Nanobody design against a bacterial YbgC/FadM family acyl-CoA thioesterase

A tryptophan followed by a run of aspartates marks the C-terminal tail of the target, a bacterial YbgC/FadM family acyl-CoA thioesterase. The binder, a 125-residue nanobody, sits against this tail and the neighbouring helices and loops. All structures and mutation effects here come from computational prediction, not measurement.

Target sequence: MENRLAVKVYYEDTDALGVVYYANYLKYFERSRTELIAGMGKTVREWNEDGYNFVVVKMTIKFHQPGKLGDECEVRTKIVPGSDYKLKMHQRLYRGEQLLTEADVHIACLDEDLTIRELPEMLVVWDDD

Starting binder: QVQLQESGGGTVQPGGSLKLSCSAAPEIAEYIVYVGWFRQAPGQEREFVAGINFKDDTTYYADSVKGRFTISRDNAMNAVYLQMNSVKAEDTAVYYCAALVRRLVGGRRVRNNYWGQGTQVTVSS

In silico complex, binder last:
Amino acid sequence: MENRLAVKVYYEDTDALGVVYYANYLKYFERSRTELIAGMGKTVREWNEDGYNFVVVKMTIKFHQPGKLGDECEVRTKIVPGSDYKLKMHQRLYRGEQLLTEADVHIACLDEDLTIRELPEMLVVWDDD
Amino acid sequence: QVQLQESGGGTVQPGGSLKLSCSAAPEIAEYIVYVGWFRQAPGQEREFVAGINFKDDTTYYADSVKGRFTISRDNAMNAVYLQMNSVKAEDTAVYYCAALVRRLVGGRRVRNNYWGQGTQVTVSS
Repeated sequence: MENRLAVKVYYEDTDALGVVYYANYLKYFERSRTELIAGMGKTVREWNEDGYNFVVVKMTIKFHQPGKLGDECEVRTKIVPGSDYKLKMHQRLYRGEQLLTEADVHIACLDEDLTIRELPEMLVVWDDD
Repeated sequence: QVQLQESGGGTVQPGGSLKLSCSAAPEIAEYIVYVGWFRQAPGQEREFVAGINFKDDTTYYADSVKGRFTISRDNAMNAVYLQMNSVKAEDTAVYYCAALVRRLVGGRRVRNNYWGQGTQVTVSS
């Protein structure tokens, strides 16, 4: 199960060196995660209204090449094997065929009292072995 | 090992109807907790179509099929169905069913995913 999201690097995303300020990659990745969940028949907002709240509990990021002002990129996000309580995703940002940044993301689900609960079953493991 | 099998694919005219079936082997059928339908057109990524939670029969639909497709199940037949109504050219794809199976082994939950082989649906004049 994979989401692909087009992202253009705007002036607001760049630092004084004309490259994407590293923290803004997290925002590009988050947008793709939001779209991936929505594509499974229920939006993040709808899940929140039903008492399912998703939180990032760990992220490991590797920066390979900088994104630059005006770049047209694509975020690719897929669910990888996790558990009943931990949603794992692998995320990559591409410029054409060049990998710019990649991340491994661990997500937990909380109820309205901020207590850990089981993930929605539809999000549990549809990996592409 | 084929534990999950789709059937009912074929050619259908735009605006027509087709019913797909997903049958589970007896050895997994009683442990299924969720079934989803997915589809893949040539050169595209596999996408979610519809799903059903076996615990409470809650159903989920991709926006592109809401109001046109209905997912249901029949416990006596160990089958899940996808009723496709008002079909469009963009519904042309290979359709896959997938099942999430949960079992207790030594008092611990064990989870397995199963995928069918796929069934072709072609919407054409």

Numbering runs sequentially along each chain, without an antibody scheme. Each step mutates the working design, the best binder so far.

Step 1 pairs R109T with R111Q in the binder's CDR3, and the predicted consequence is greatly weakened binding. Both arginines form salt bridges with target D84, while R109 also reaches target E118 and R111 rests against target V124. The variant cannot be placed reliably. Losing positive charge at an acidic patch is a likely cause, though neither mutation can be singled out.

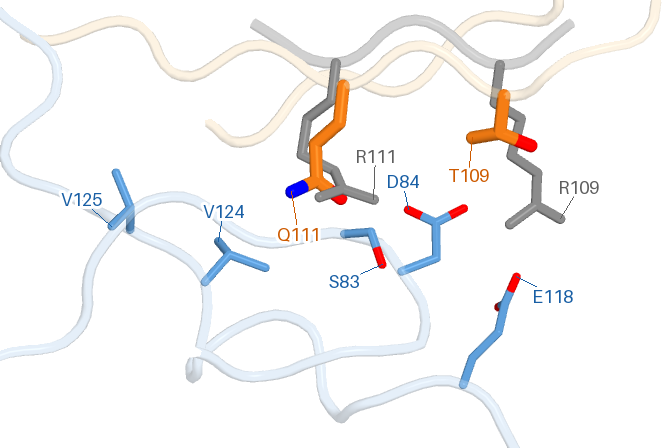
Binder R109T and R111Q near target S83, D84, E118, V124 and V125, with old side chains gray, new ones orange and target residues blue. These views use one predicted model apiece and draw its polar contacts as dashes; some don't hold up in repeat predictions, and the text doesn't count them.

Step 2 compares R109D with the working design, and the computed outcome is strongly negative for binding. A carboxylate replaces the arginine that pairs with target D84 and E118, and no dependable pose emerges. Repulsion between like charges is a plausible reason.

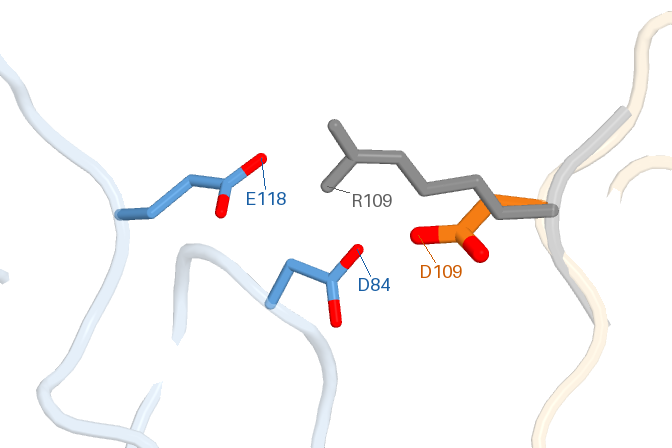
Binder R109D beside target D84 and E118.

With L100I and R111H in CDR3, the step 3 binder is expected to fall far short of the working design. Binder L100 lies against target E121, and R111 bridges to target D84. Isoleucine branches closer to the backbone and histidine is shorter and mostly uncharged, so either could matter, but the variant's placement is too uncertain to tell.

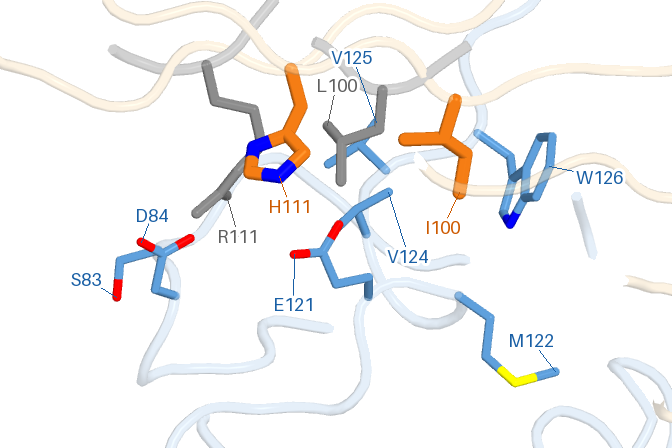
Binder L100I and R111H among target D84, E121, M122 and V124 to W126.

In step 4, the N113A variant is predicted to bind much less tightly than the working design. This CDR3 asparagine hydrogen-bonds to the backbone of target V125. Alanine's methyl group cannot do so, and the binder finds no convincing pose, which suggests that the amide helps hold the tail.

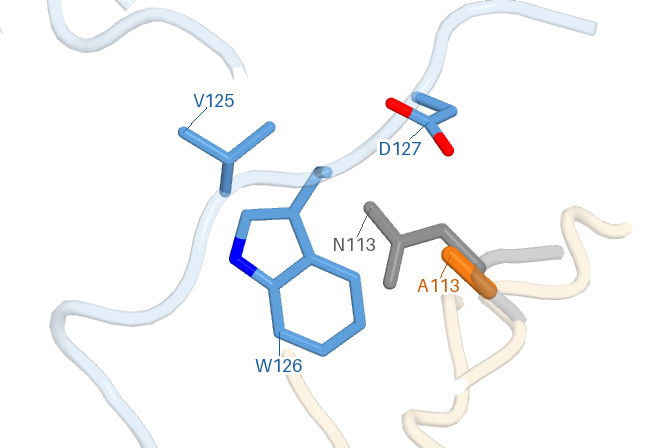
Binder N113A beside target V125, W126 and D127.

Applied together in step 5, Y34F and N113R are predicted to be detrimental to binding. In CDR1, F34 keeps the tyrosine's contacts with target E121 and M122 but loses W126. Binder R113 trades the backbone hydrogen bond for a salt bridge with target D127. That may be a poor exchange, although the mutation at 34 could also contribute.

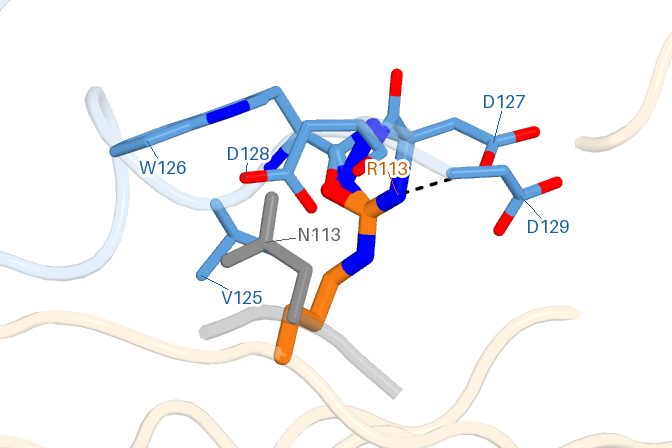
Binder N113R along target V125 to D129.

In step 6, Y34V produces tighter modelled binding than the working design. Valine touches target E121, M122 and W126, as tyrosine does. Binder V33 gains contact with target E121 and binder Y60 with target G41, while binder L100 loses E121. The smaller side chain probably lets CDR1 settle against the target's last helix. Y34V is carried forward.

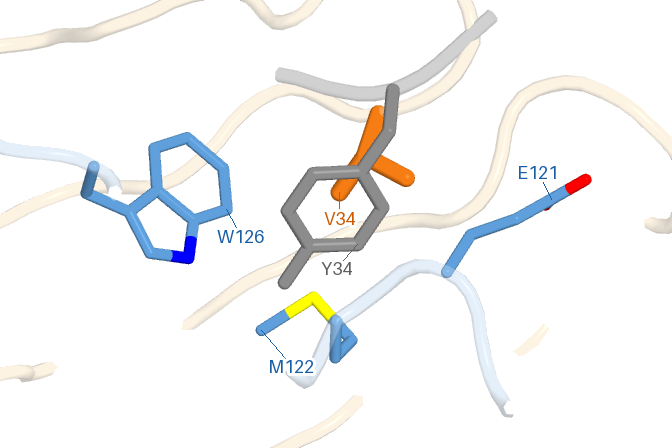
Binder Y34V against target E121, M122 and W126.

Step 7 combines V34W with Y60L, and the predicted consequence is weakened binding. Binder W34 meets target V125 in place of W126. In CDR2, L60 retains target K42 and W47 but gives up the tyrosine's contacts with G41 and M122. The whole binder shifts, perhaps from added bulk at 34, reduced reach at 60, or both.

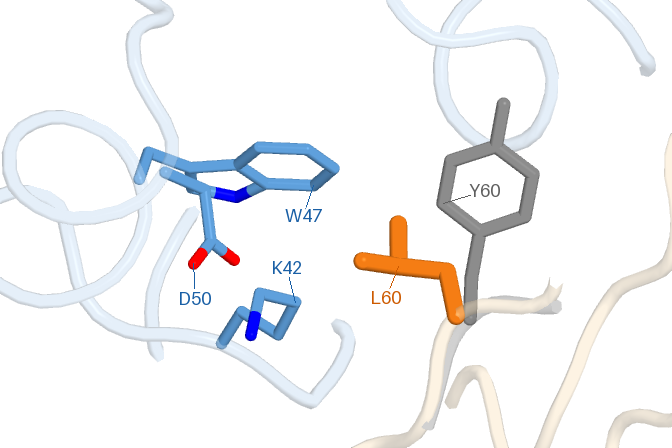
Binder Y60L near target K42, W47 and D50, with the old binder superposed on the new pose.

Step 8 sets V33R with R109Q against the working design, and the computed outcome is positive for binding. In CDR1, R33 keeps the valine's contact with target E121 and adds a salt bridge to it. Binder Q109 has no lasting target contact, so the arginine's bridges to target D84 and E118 are dispensable in this combination. Binder V34 and F38 gain target V125, while V34 and A98 lose target W126. The new charge pair is the likelier source of the gain, but it is not tested alone. Both mutations join Y34V in the working design.

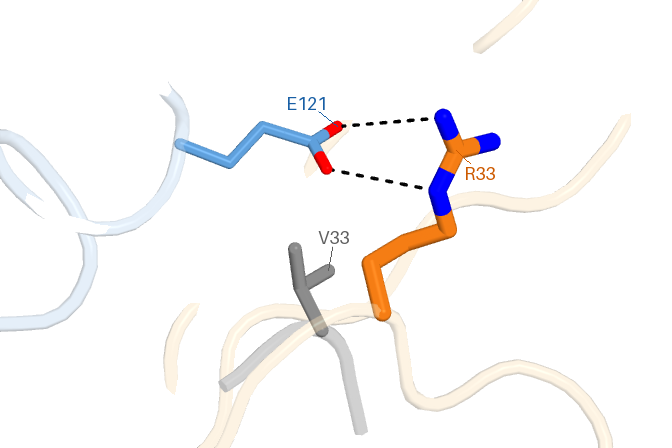
Binder V33R beside target E121.

With V35I in CDR1 and I52G in CDR2, the step 9 binder is expected to underperform the working design by a wide margin. Both original residues only graze target M122. Afterwards I35 brushes target W126, and G52 has no steady partner. Such marginal contacts do not explain so large a loss, which may arise within the nanobody's own fold.

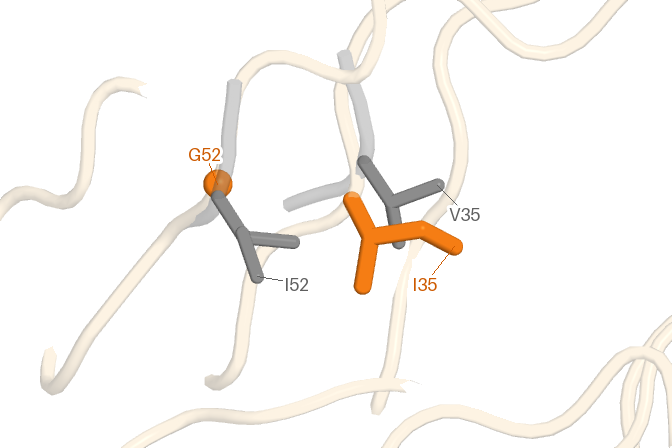
Binder V35I and I52G, with no target residue near enough to draw.

In step 10, the V34F variant is predicted to bind far less tightly than the working design. Binder V34 sits against target E121 and V125, whereas phenylalanine touches M122 and V125. Binder F38 also loses target V125, and binder N113 loses a hydrogen bond to the backbone of target V124. The ring seems too large to preserve the tail's fit.

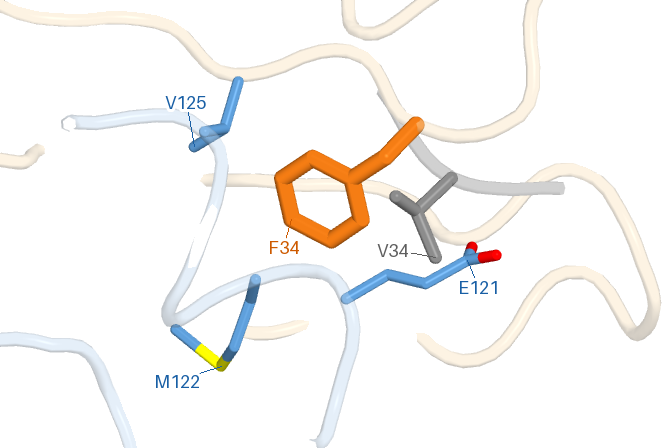
Binder V34F against target E121, M122 and V125.

Applied in step 11, N113F is predicted to be highly detrimental to binding. In the working design, N113 hydrogen-bonds to the backbone of target V124 and V125, touches D127, and bonds to D129 through its own backbone. Phenylalanine lies against target V124, V125 and W126 but makes none of those bonds. Nonpolar contact appears to be a poor substitute for them.

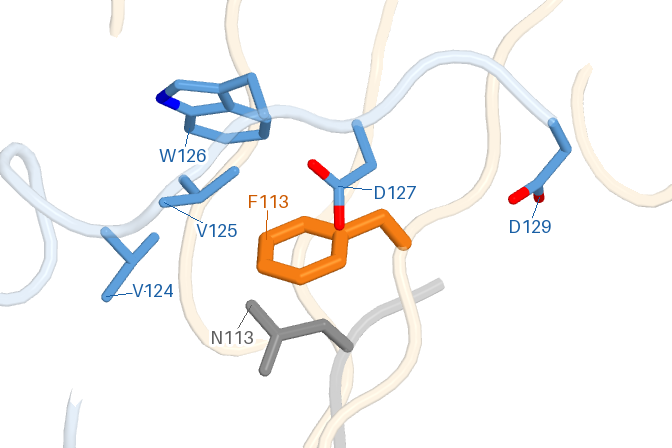
Binder N113F among target V124 to D127 and D129.

In step 12, N113W produces much looser modelled binding than the working design. A bulky indole replaces the amide that bonds to the target's tail, and no trustworthy pose results. Since alanine also fares badly here, the requirement is probably asparagine's hydrogen-bonding geometry, beyond just small size.

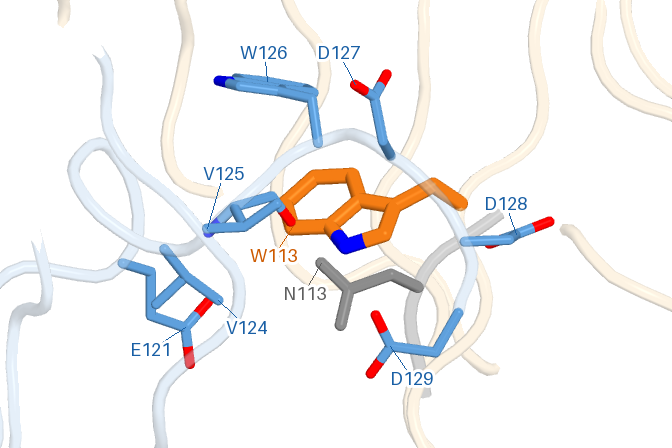
Binder N113W near target E121 and V124 to D129.

Step 13 pairs V35N with L100S, and the predicted consequence is weakened binding. Binder position 35 stays peripheral, skimming target W126 instead of M122. Binder L100 spans target E121, V124 and V125 in the working design, while serine reaches only V125, and binder R111 also loses target V124. Reduced hydrophobic cover may be responsible, though a cost from N35 cannot be excluded.

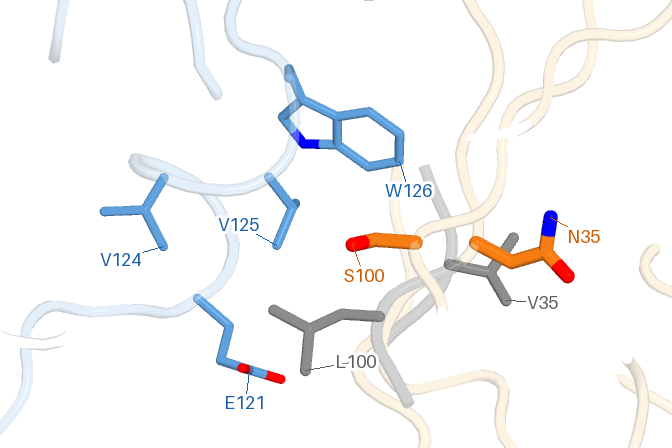
Binder V35N and L100S near target E121, V124, V125 and W126.

Step 14 compares V34R plus N113K with the working design, and the computed outcome is strongly negative for binding. Long cationic side chains replace the valine against target E121 and V125 and the asparagine on the tail's backbone. The variant has no reliable placement, so its contacts are unknown, but the nearby target acids apparently do not make up for the lost fit.

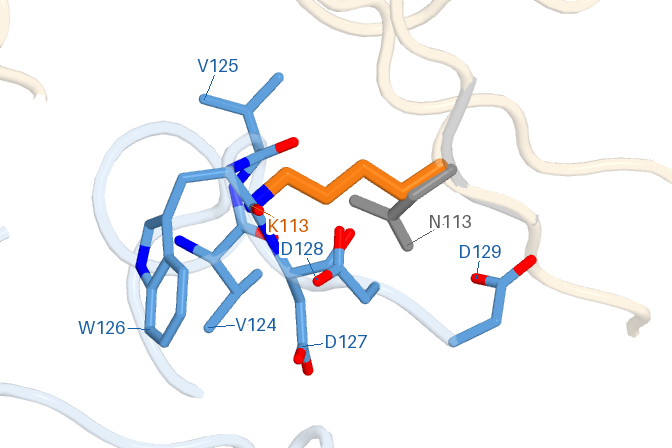
Binder N113K along target V124 to D129, with the variant superposed on the earlier design's pose.

With A99N in CDR3, the step 15 binder is expected to trail the working design badly. The alanine has only a glancing contact with target V125, and the variant cannot be positioned with confidence. That contact hardly explains the drop; there may be no room for a larger, polar side chain at the base of the loop.

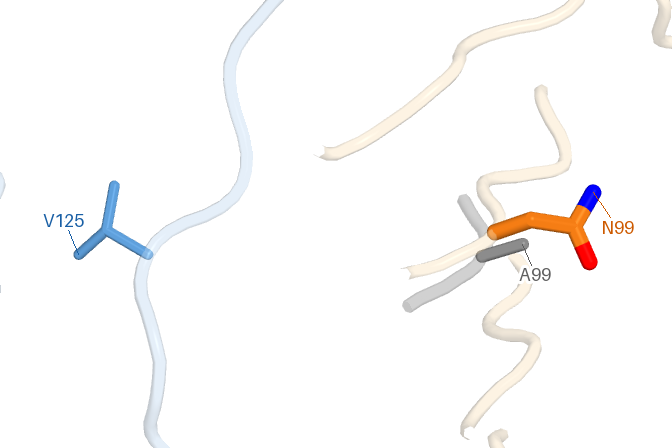
Binder A99N beside target V125.

The best design overall comes from step 8 and carries V33R, Y34V and R109Q. It is predicted to bind far better than the starting binder, and its interface is modelled with confidence.

Final binder: QVQLQESGGGTVQPGGSLKLSCSAAPEIAEYIRVVGWFRQAPGQEREFVAGINFKDDTTYYADSVKGRFTISRDNAMNAVYLQMNSVKAEDTAVYYCAALVRRLVGGRQVRNNYWGQGTQVTVSS

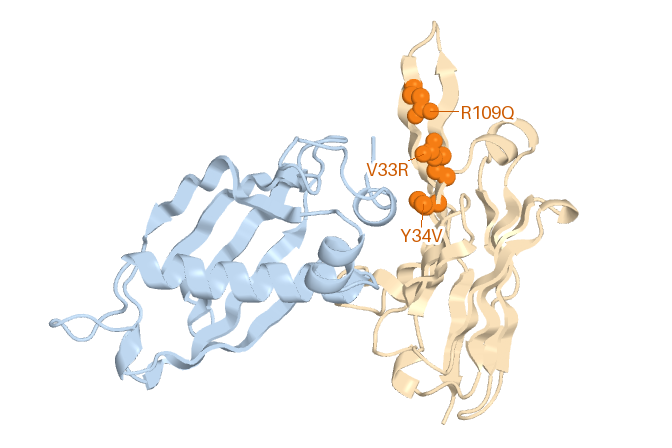
The final complex, with the target pale blue, the binder pale orange and side chains that differ from the start as orange spheres.

The predictions favor a binder that holds the target's tail by both backbone and side chains. Asparagine at binder 113 bonds to the backbone of target V124 and V125, while a compact valine at 34 and leucine at 100 lie against target E121 and V125. Binder Y60 covers target G41, K42, W47 and M122. The framework aromatics, never varied here, complete the surface, with F38 and W115 against target W126 and F48 against target M40 and M122.

Positive charge is favored where it meets a specific acid: binder R33 with target E121, binder R102 with target D84, E118 and E121, and binder R111 with target D84 and D127. Binder position 109 can be neutral glutamine, at least alongside R33. The predictions argue against aspartate at 109, bulky residues at 34, asparagine at 99 and every replacement tried at 113. They also suggest caution at binder 35 and 52, where a paired mutation is costly despite little contact with the target.